# Fitting a nanobody to a surface of helices and loops

A binder must pay for the water it displaces. That is a delicate task at this site on a carboxymuconolactone decarboxylase-like domain-containing protein from Actinomycetota, where helices mix greasy and charged side chains and glycine-rich loops expose polar backbone. Nonpolar patches need cover, while buried polar groups need partners.

Target sequence: MDSERRERGLRVLGEVYAADLGITGDKDPYQEITVDHLFADVWTRPGLSIAERRMLVIGVVAALGRADLAELQFSSALARNELTPEQVDEIVVHLTHYVGWPQGSAINDAAQRAIAGHRGDG

Starting nanobody (VHH): QVQLVETGGGLVQPGGSLRLSCTASGFIFSASLLTWYRQAPGKQRELVAVIIDFINFTNYTDSVRGRFTISRDNTKNMVYLQMNSLKPEDTAVYYCNVFLRKSWGQGTQVTVSS

Folding the sequences together gives this model.
């Protein structure tokens, strides 16, 4: 019972970030809730796809000015073929007009690094 | 261009320890997805350890759990893999990566042999 929920959460977490390492040992309570609830039960809800949920997260991290987190999301989305490089560019163009140019510029830099990394360009 | 540079490999006896280091030229090391992989001769590269920083998550493949520790030091722009209780099956070239990039460094050779 407990192990099924844990396994589901780890599988979905690995799908979301393209970093599946299988079943893990003990976690602290924060990590347990992250795996066993956020990824096992929230990301798996049928009302929105992983890709749609990721788009929401991208909007949030852009508004918070977290270019490192944006790079994580773009890189994972590219690796999973959820987004093309062209769609990543469109996301940056769109979000810049809501979060402002300083944050948009930082998010664009993150996007271009993710695209370059996806193509193997360095 | 971004280049990943792995160091700290070497020849050790079974039960020994090594600490691998990774740095990336061309950007500040603030990445929120940090990984170590290894590739033994004739095998595919396999994910060994991961940090997903923003959810405070670390994980390891089962064969190294309890023996290896991934960590980072943002003040030194470094990622580490502390490898303890090394076994002959840990023999491989070890690679770090950030953000699932398709470009790789030269890696660092770890050889565990009596």
């Amino acid at each position: 019972m407990d192990s099924e929920r844990r396994e589901r959460g780890l599988r979905v977490l690995g799908e979301v970030y393209a970093a599946d390492l299988g079943i893990t040992g003990d976690k602290d309570p924060y990590q347990e809730i992250t795996v066993d609830h956020l990824f096992a039960d929230v990301w798996t809800r049928p009302g929105l796809s992983i890709a749609e949920r990721r788009m929401l997260v991208i909007g949030v991290v852009a508004a918070l000015g977290r270019a490192d987190l944006a790079e994580l999301q773009f890189s994972s989305a590219l690796a999973r073929n959820e987004l093309t490089p062209e769609q990543v560019d469109e996301i940056v163009v769109h979000l810049t007009h809501y979060v402002g140019w300083p944050q948009g510029s930082a998010i664009n830099d993150a996007a271009q690094r993710a695209i370059a990394g996806h193509r193997g360009d360095g | 261009q971004v280049q990943l540079v792995e160091t700290g490999g070497g020849l050790v006896q079974p039960g020994g320890s090594l600490r691998l280091s990774c740095t990336a030229s061309g950007f500040i090391f603030s990445a929120s997805l940090l990984t170590w992989y290894r590739q033994a001769p004739g095998k595919q590269r396999e994910l060994v350890a991961v940090i997903i920083d923003f959810i405070n998550f670390t994980n390891y493949t089962d064969s190294v759990r309890g023996r290896f520790t991934i960590s980072r030091d943002n003040t030194k722009n470094m990622v580490y893999l502390q490898m303890n209780s090394l076994k002959p099956e840990d023999t491989a070239v070890y690679y770090c990566n950030v953000f699932l990039r398709k470009s790789w460094g030269q890696g660092t050779q770890v050889t565990v042999s009596s």

All structures and binding effects described here were predicted by computation, and none was measured. Numbering runs sequentially along each chain, not by an antibody scheme. Target residues are labelled as such, and all others are the nanobody's. Each mutant was compared with the parent sequence, meaning the best design up to that point.

## I52L + I55L

In CDR2, I52 lay against target Y17, and I55 against target T34 and F39. The mutant was predicted to bind more weakly. L52 still met target Y17, but L55 lost target F39, and framework contacts with target A19 and I23 disappeared. Leucine and isoleucine branch differently, so the swap may have disturbed packing in this particular background.

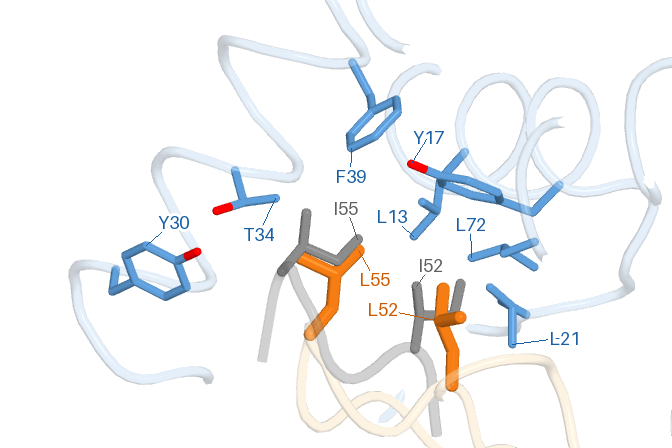
I52L and I55L near target Y17, T34 and F39, with old side chains gray, new ones orange and target residues blue. In every panel, a dashed line is a polar contact in that particular model; only those that persist from model to model count as bonds in the text.

## N59E + R101T

N59 in CDR2 touched target L21 and T24, while R101 in CDR3 hydrogen-bonded to the target R113 backbone and rested on target G117 and G122. The result was a large predicted loss. No reliable binding arrangement emerged, leaving no contacts to interpret, though both ends of the interface had been altered at once.

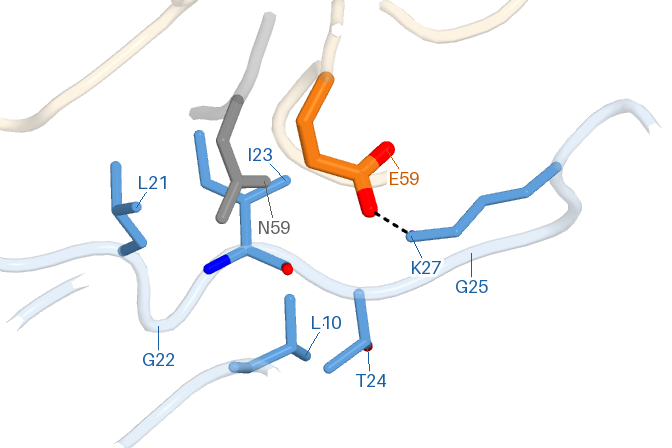
N59E beside target L21 and T24.

## S32G + L100F

S32 in CDR1 hydrogen-bonded to the target D68 backbone, and L100 in CDR3 only grazed the region around target A18. Predicted binding was weaker. F100 reached target Y17, A18 and A79, but G32 held no lasting contact and K102 lost its backbone bond to target G117. The added packing apparently failed to compensate.

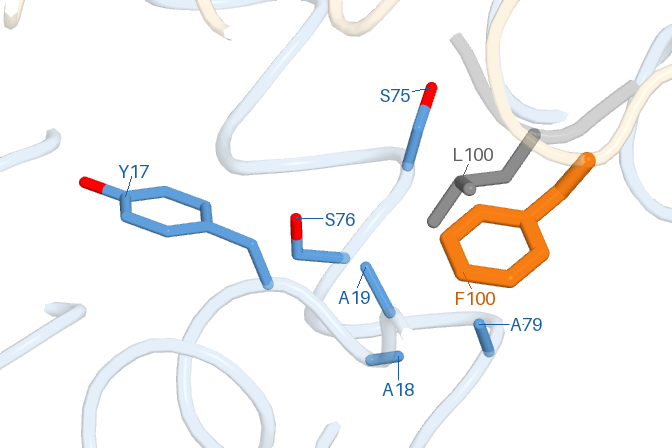
L100F among target Y17, A18 and A79.

## S30H + F99E

S30 in CDR1 brushed target D68. F99 in CDR3 covered target E71 and L72, and its backbone bonded to target S75. This pair was predicted to be damaging. H30 stayed peripheral and E99 lost target E71, although R101 formed a salt bridge with it. Placing one glutamate near another may have been costly.

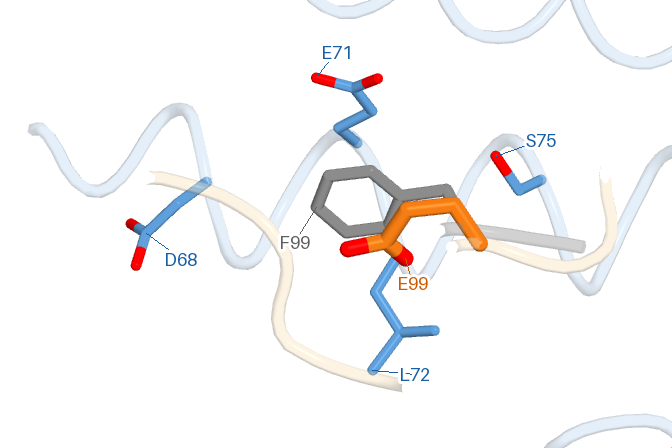
F99E near target E71, L72 and S75.

## F57M + F99N

F57 in CDR2 sat among target L10, L13, K27 and V35, and F99 lay on target E71 and L72. The mutant showed a predicted gain and became the parent sequence. M57 kept its neighbors except target L10, while N99 hydrogen-bonded to target E71. A flexible nonpolar chain may have fitted the first spot better, or a neutral amide the second.

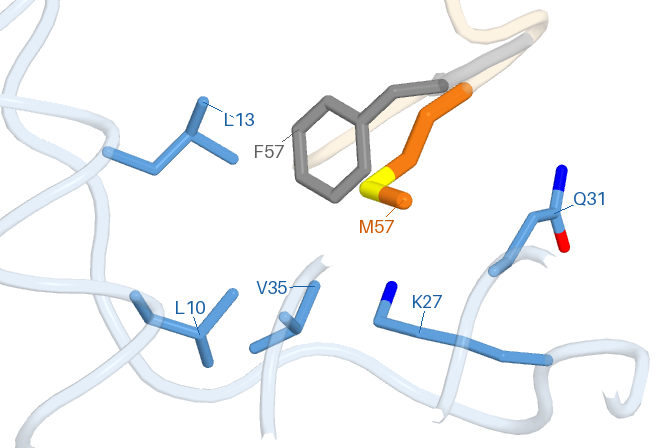
F57M among target L10, L13, K27 and V35.

## S32A + R101N

S32 bonded to the target D68 backbone and touched target L72. R101 lay along target G117 and G122, bonding to the latter's backbone. A predicted loss followed. A32 retained only target L72, and N101 only target G117. Alanine has no hydroxyl and asparagine lacks arginine's reach, which probably explains the missing bonds.

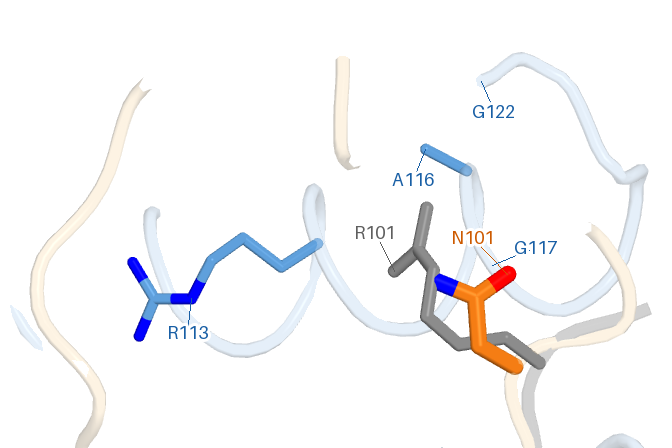
R101N near target G117 and G122.

## L33G + S103T

L33 in CDR1 leaned on target L72, while S103 in CDR3 scarcely reached target G120. Binding was predicted to be weaker. T103 remained marginal, G33 nearly lost target L72, and F54 let go of it too. Removing the leucine may have loosened the surrounding nonpolar cluster.

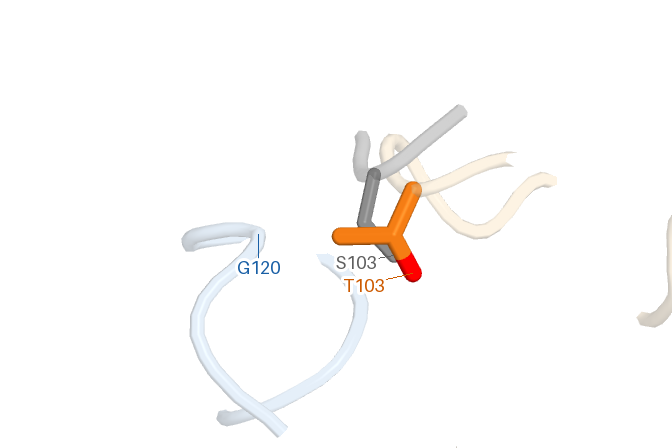
S103T beside target G120.

## L100M + R101F

L100 touched target A18, and R101 met target G117 and the G122 backbone. The combination was predicted to be damaging. M100 shifted to target A19, while F101 spread over target E71, S75, A114 and G117. The ring's wider coverage may not have repaid the lost hydrogen bond.

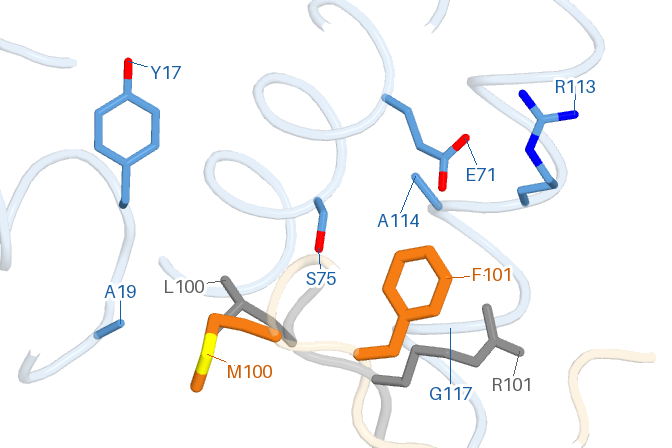
L100M and R101F near target A19, E71, S75 and G117.

## S30T + L33F

S30 sat at the fringe of target D68, and L33 against target L72. This mutant was predicted to bind more weakly. T30 changed little, and F33 added target Y17 and A19 while keeping L72. The contacts did not explain the result.

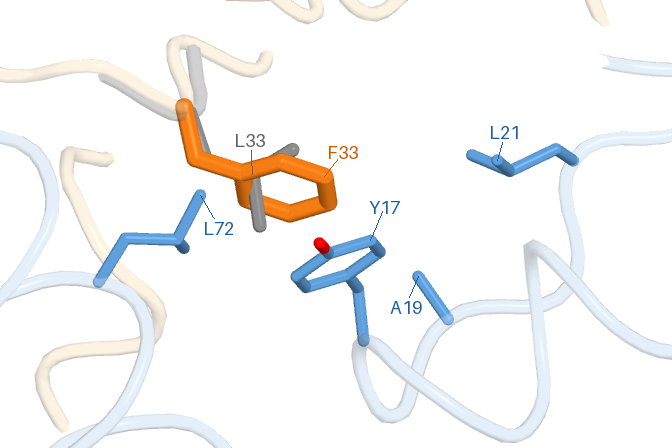
L33F among target Y17, A19 and L72.

## S32T + N59S

S32 engaged target D68 and L72, while N59 touched target L21 and T24 and bonded to the target G22 backbone. The pair was predicted to be tolerated, with essentially no change, and the parent sequence stayed. T32 rested on target D68 without the hydrogen bond, suggesting that bond was dispensable. S59 preserved the target L21 contact and G22 bond, so a small polar group seemed sufficient.

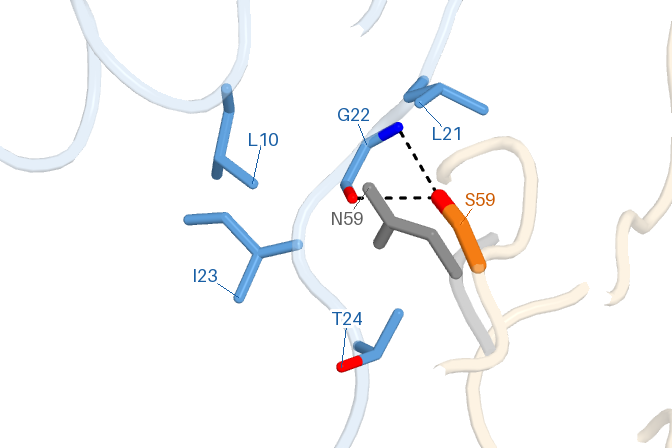
N59S beside target L21, G22 and T24.

## A31G + I55L

A31 in CDR1 had no persistent partner, and I55 touched target L13 and T34. The outcome was a large predicted gain, and both mutations entered the parent sequence. G31 skimmed target D68, L69 and L72, and the L55 backbone bonded to target Q31. F27 gained target E71 and I52 regained target Y17, while L33 left target L72. Glycine's flexibility may have let the loops settle differently. Since I55L had also featured in a predicted loss, its partner or background probably mattered.

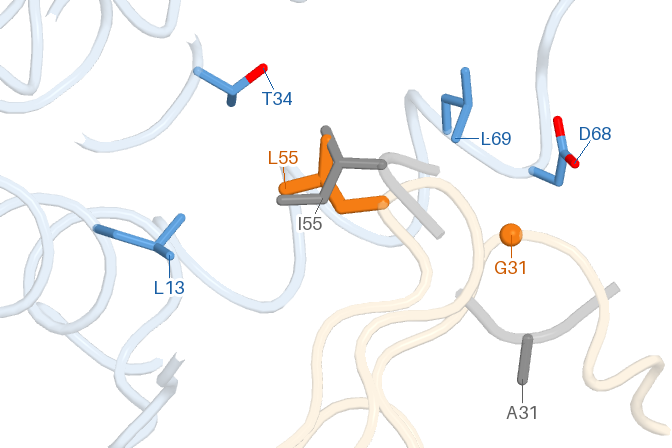
A31G and I55L near target L13, T34, D68 and L69.

## G26Y + I52L

G26 in CDR1 hardly touched target R113, whereas I52 met target Y17, L21 and L72. Predicted binding was stronger, and this mutant became the parent sequence. Y26 remained peripheral and L52 kept only target Y17, but Q1, L55 and M57 gained target G122, T34 and T24, respectively. The benefit may therefore have been indirect. Both leucines from the first mutant were now present, illustrating how much context can matter.

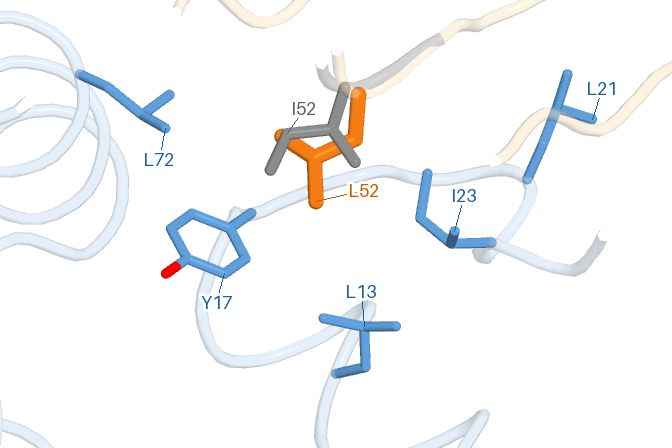
I52L near target Y17, L21 and L72.

## N59Y + R101F

N59 lay along target L21, G22 and T24, bonding to the L21 backbone. R101 touched target G117 and bonded to the backbone of target R113 and G122. The mutant was predicted to bind much more weakly. Y59 met target D20 and L21, and F101 met target A114 and G117, but those hydrogen bonds vanished. Bulky rings seemed poor substitutes for polar groups facing exposed backbone.

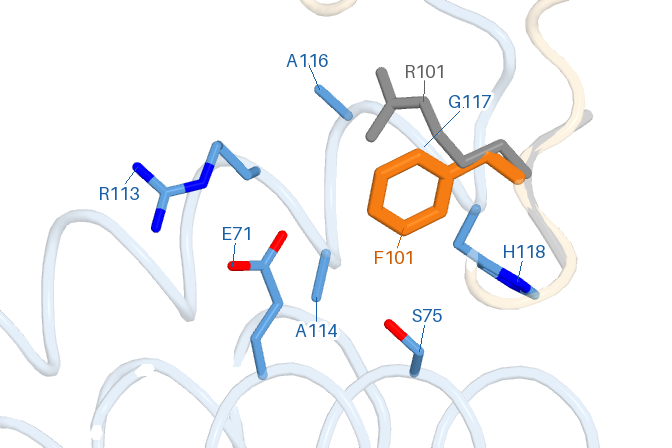
R101F near target R113, A114 and G117.

## F27D + L100F

F27 in CDR1 rested on target E71 and R113, and L100 on target A18. These mutations brought a predicted loss. D27 found no stable partner, although Y26 engaged target R113 and F100 added target S75, S76 and A79. The aromatic cover at 27 may have been missed, and the larger ring at 100 again brought no rescue.

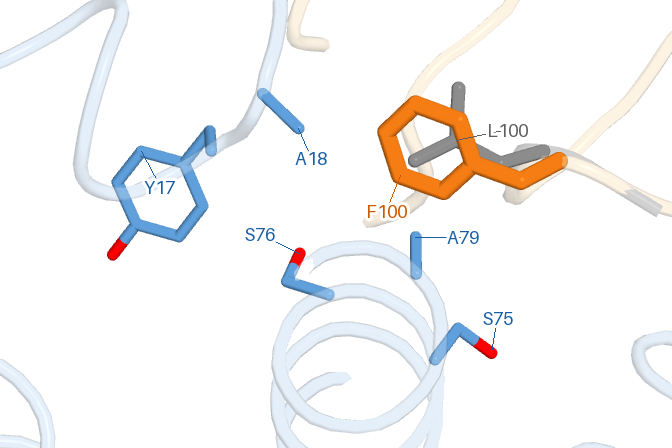
L100F among target A18, S75, S76 and A79.

## M57E + R101Q

M57 nestled among target L13, I23, T24, G25, Q31 and V35, while R101 bonded to the backbone of target R113 and G122. Predicted binding was far weaker. E57 formed a salt bridge with target K27 but kept only L13 of its former neighbors, and Q101 merely touched target G117. An exposed ion pair probably could not replace the lost packing and hydrogen bonds.

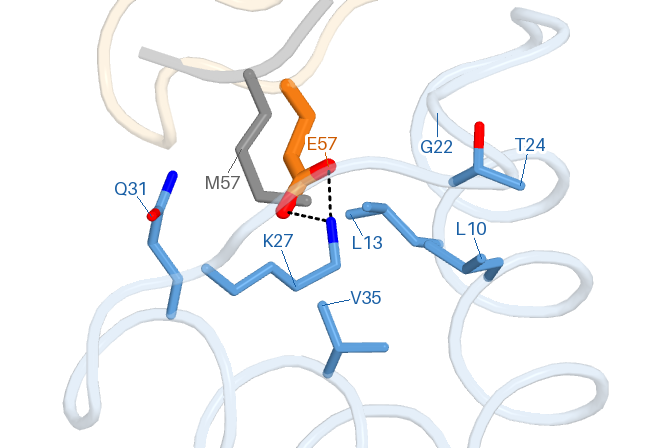
M57E near target L13, K27 and V35.

## N99H + R101D

N99 now lay against target L72 and S75, and R101 still bridged target R113 and G122. This pair was predicted to be severely damaging. H99 turned toward target A19 and bonded to the target A18 backbone, while D101 kept only target G117. Aspartate cannot donate hydrogen bonds as arginine does, and backbone carbonyls would tend to repel it.

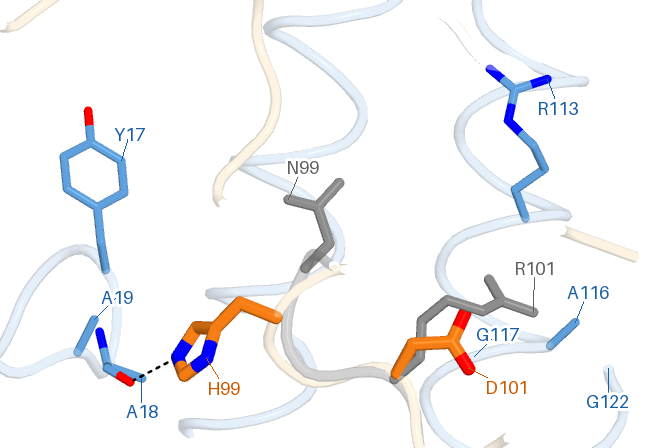
N99H and R101D near target A18, A19, G117 and G122.

## The resulting design

The best design carried G26Y + A31G + I52L + I55L + F57M + F99N. It was predicted to bind much more tightly than the starting nanobody, with a confidently modelled interface.

Final sequence: QVQLVETGGGLVQPGGSLRLSCTASYFIFSGSLLTWYRQAPGKQRELVAVILDFLNMTNYTDSVRGRFTISRDNTKNMVYLQMNSLKPEDTAVYYCNVNLRKSWGQGTQVTVSS

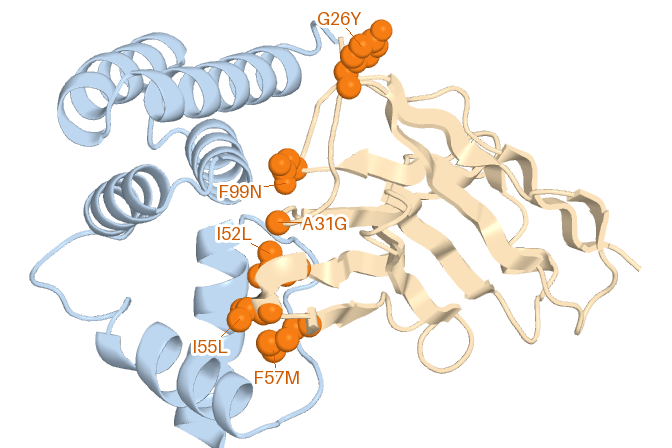
The whole final complex, with the target pale blue, the nanobody pale orange and side chains that differ from the start as orange spheres.

## What this target wants

The predictions favored a nonpolar core built from CDR2: L52 and F54 on target Y17, F54 also on target L69 and L72, L55 on target L13 and T34, and flexible M57 between target L13, I23 and V35. Framework L47 and V50 covered target L21, and aromatic F27 lay on target E71 and R113.

Around that core, they favored a small neutral polar residue at 59 against the target's L21 to T24 loop, asparagine at 99 beside target L72 and S75, and glycine at 31. R101 and K102 held the target's C-terminal end through bonds to its backbone. Every mutant lacking R101 showed a predicted loss, although mutations always came in pairs and no single effect was isolated.

The predictions disfavored designs with acidic residues at 27, 57, 59, 99 or 101, new aromatic rings at 33, 59, 100 or 101, or glycine at 32 or 33. Extra contacts and new salt bridges were no guarantee of a predicted gain, particularly when existing packing or backbone hydrogen bonds were given up.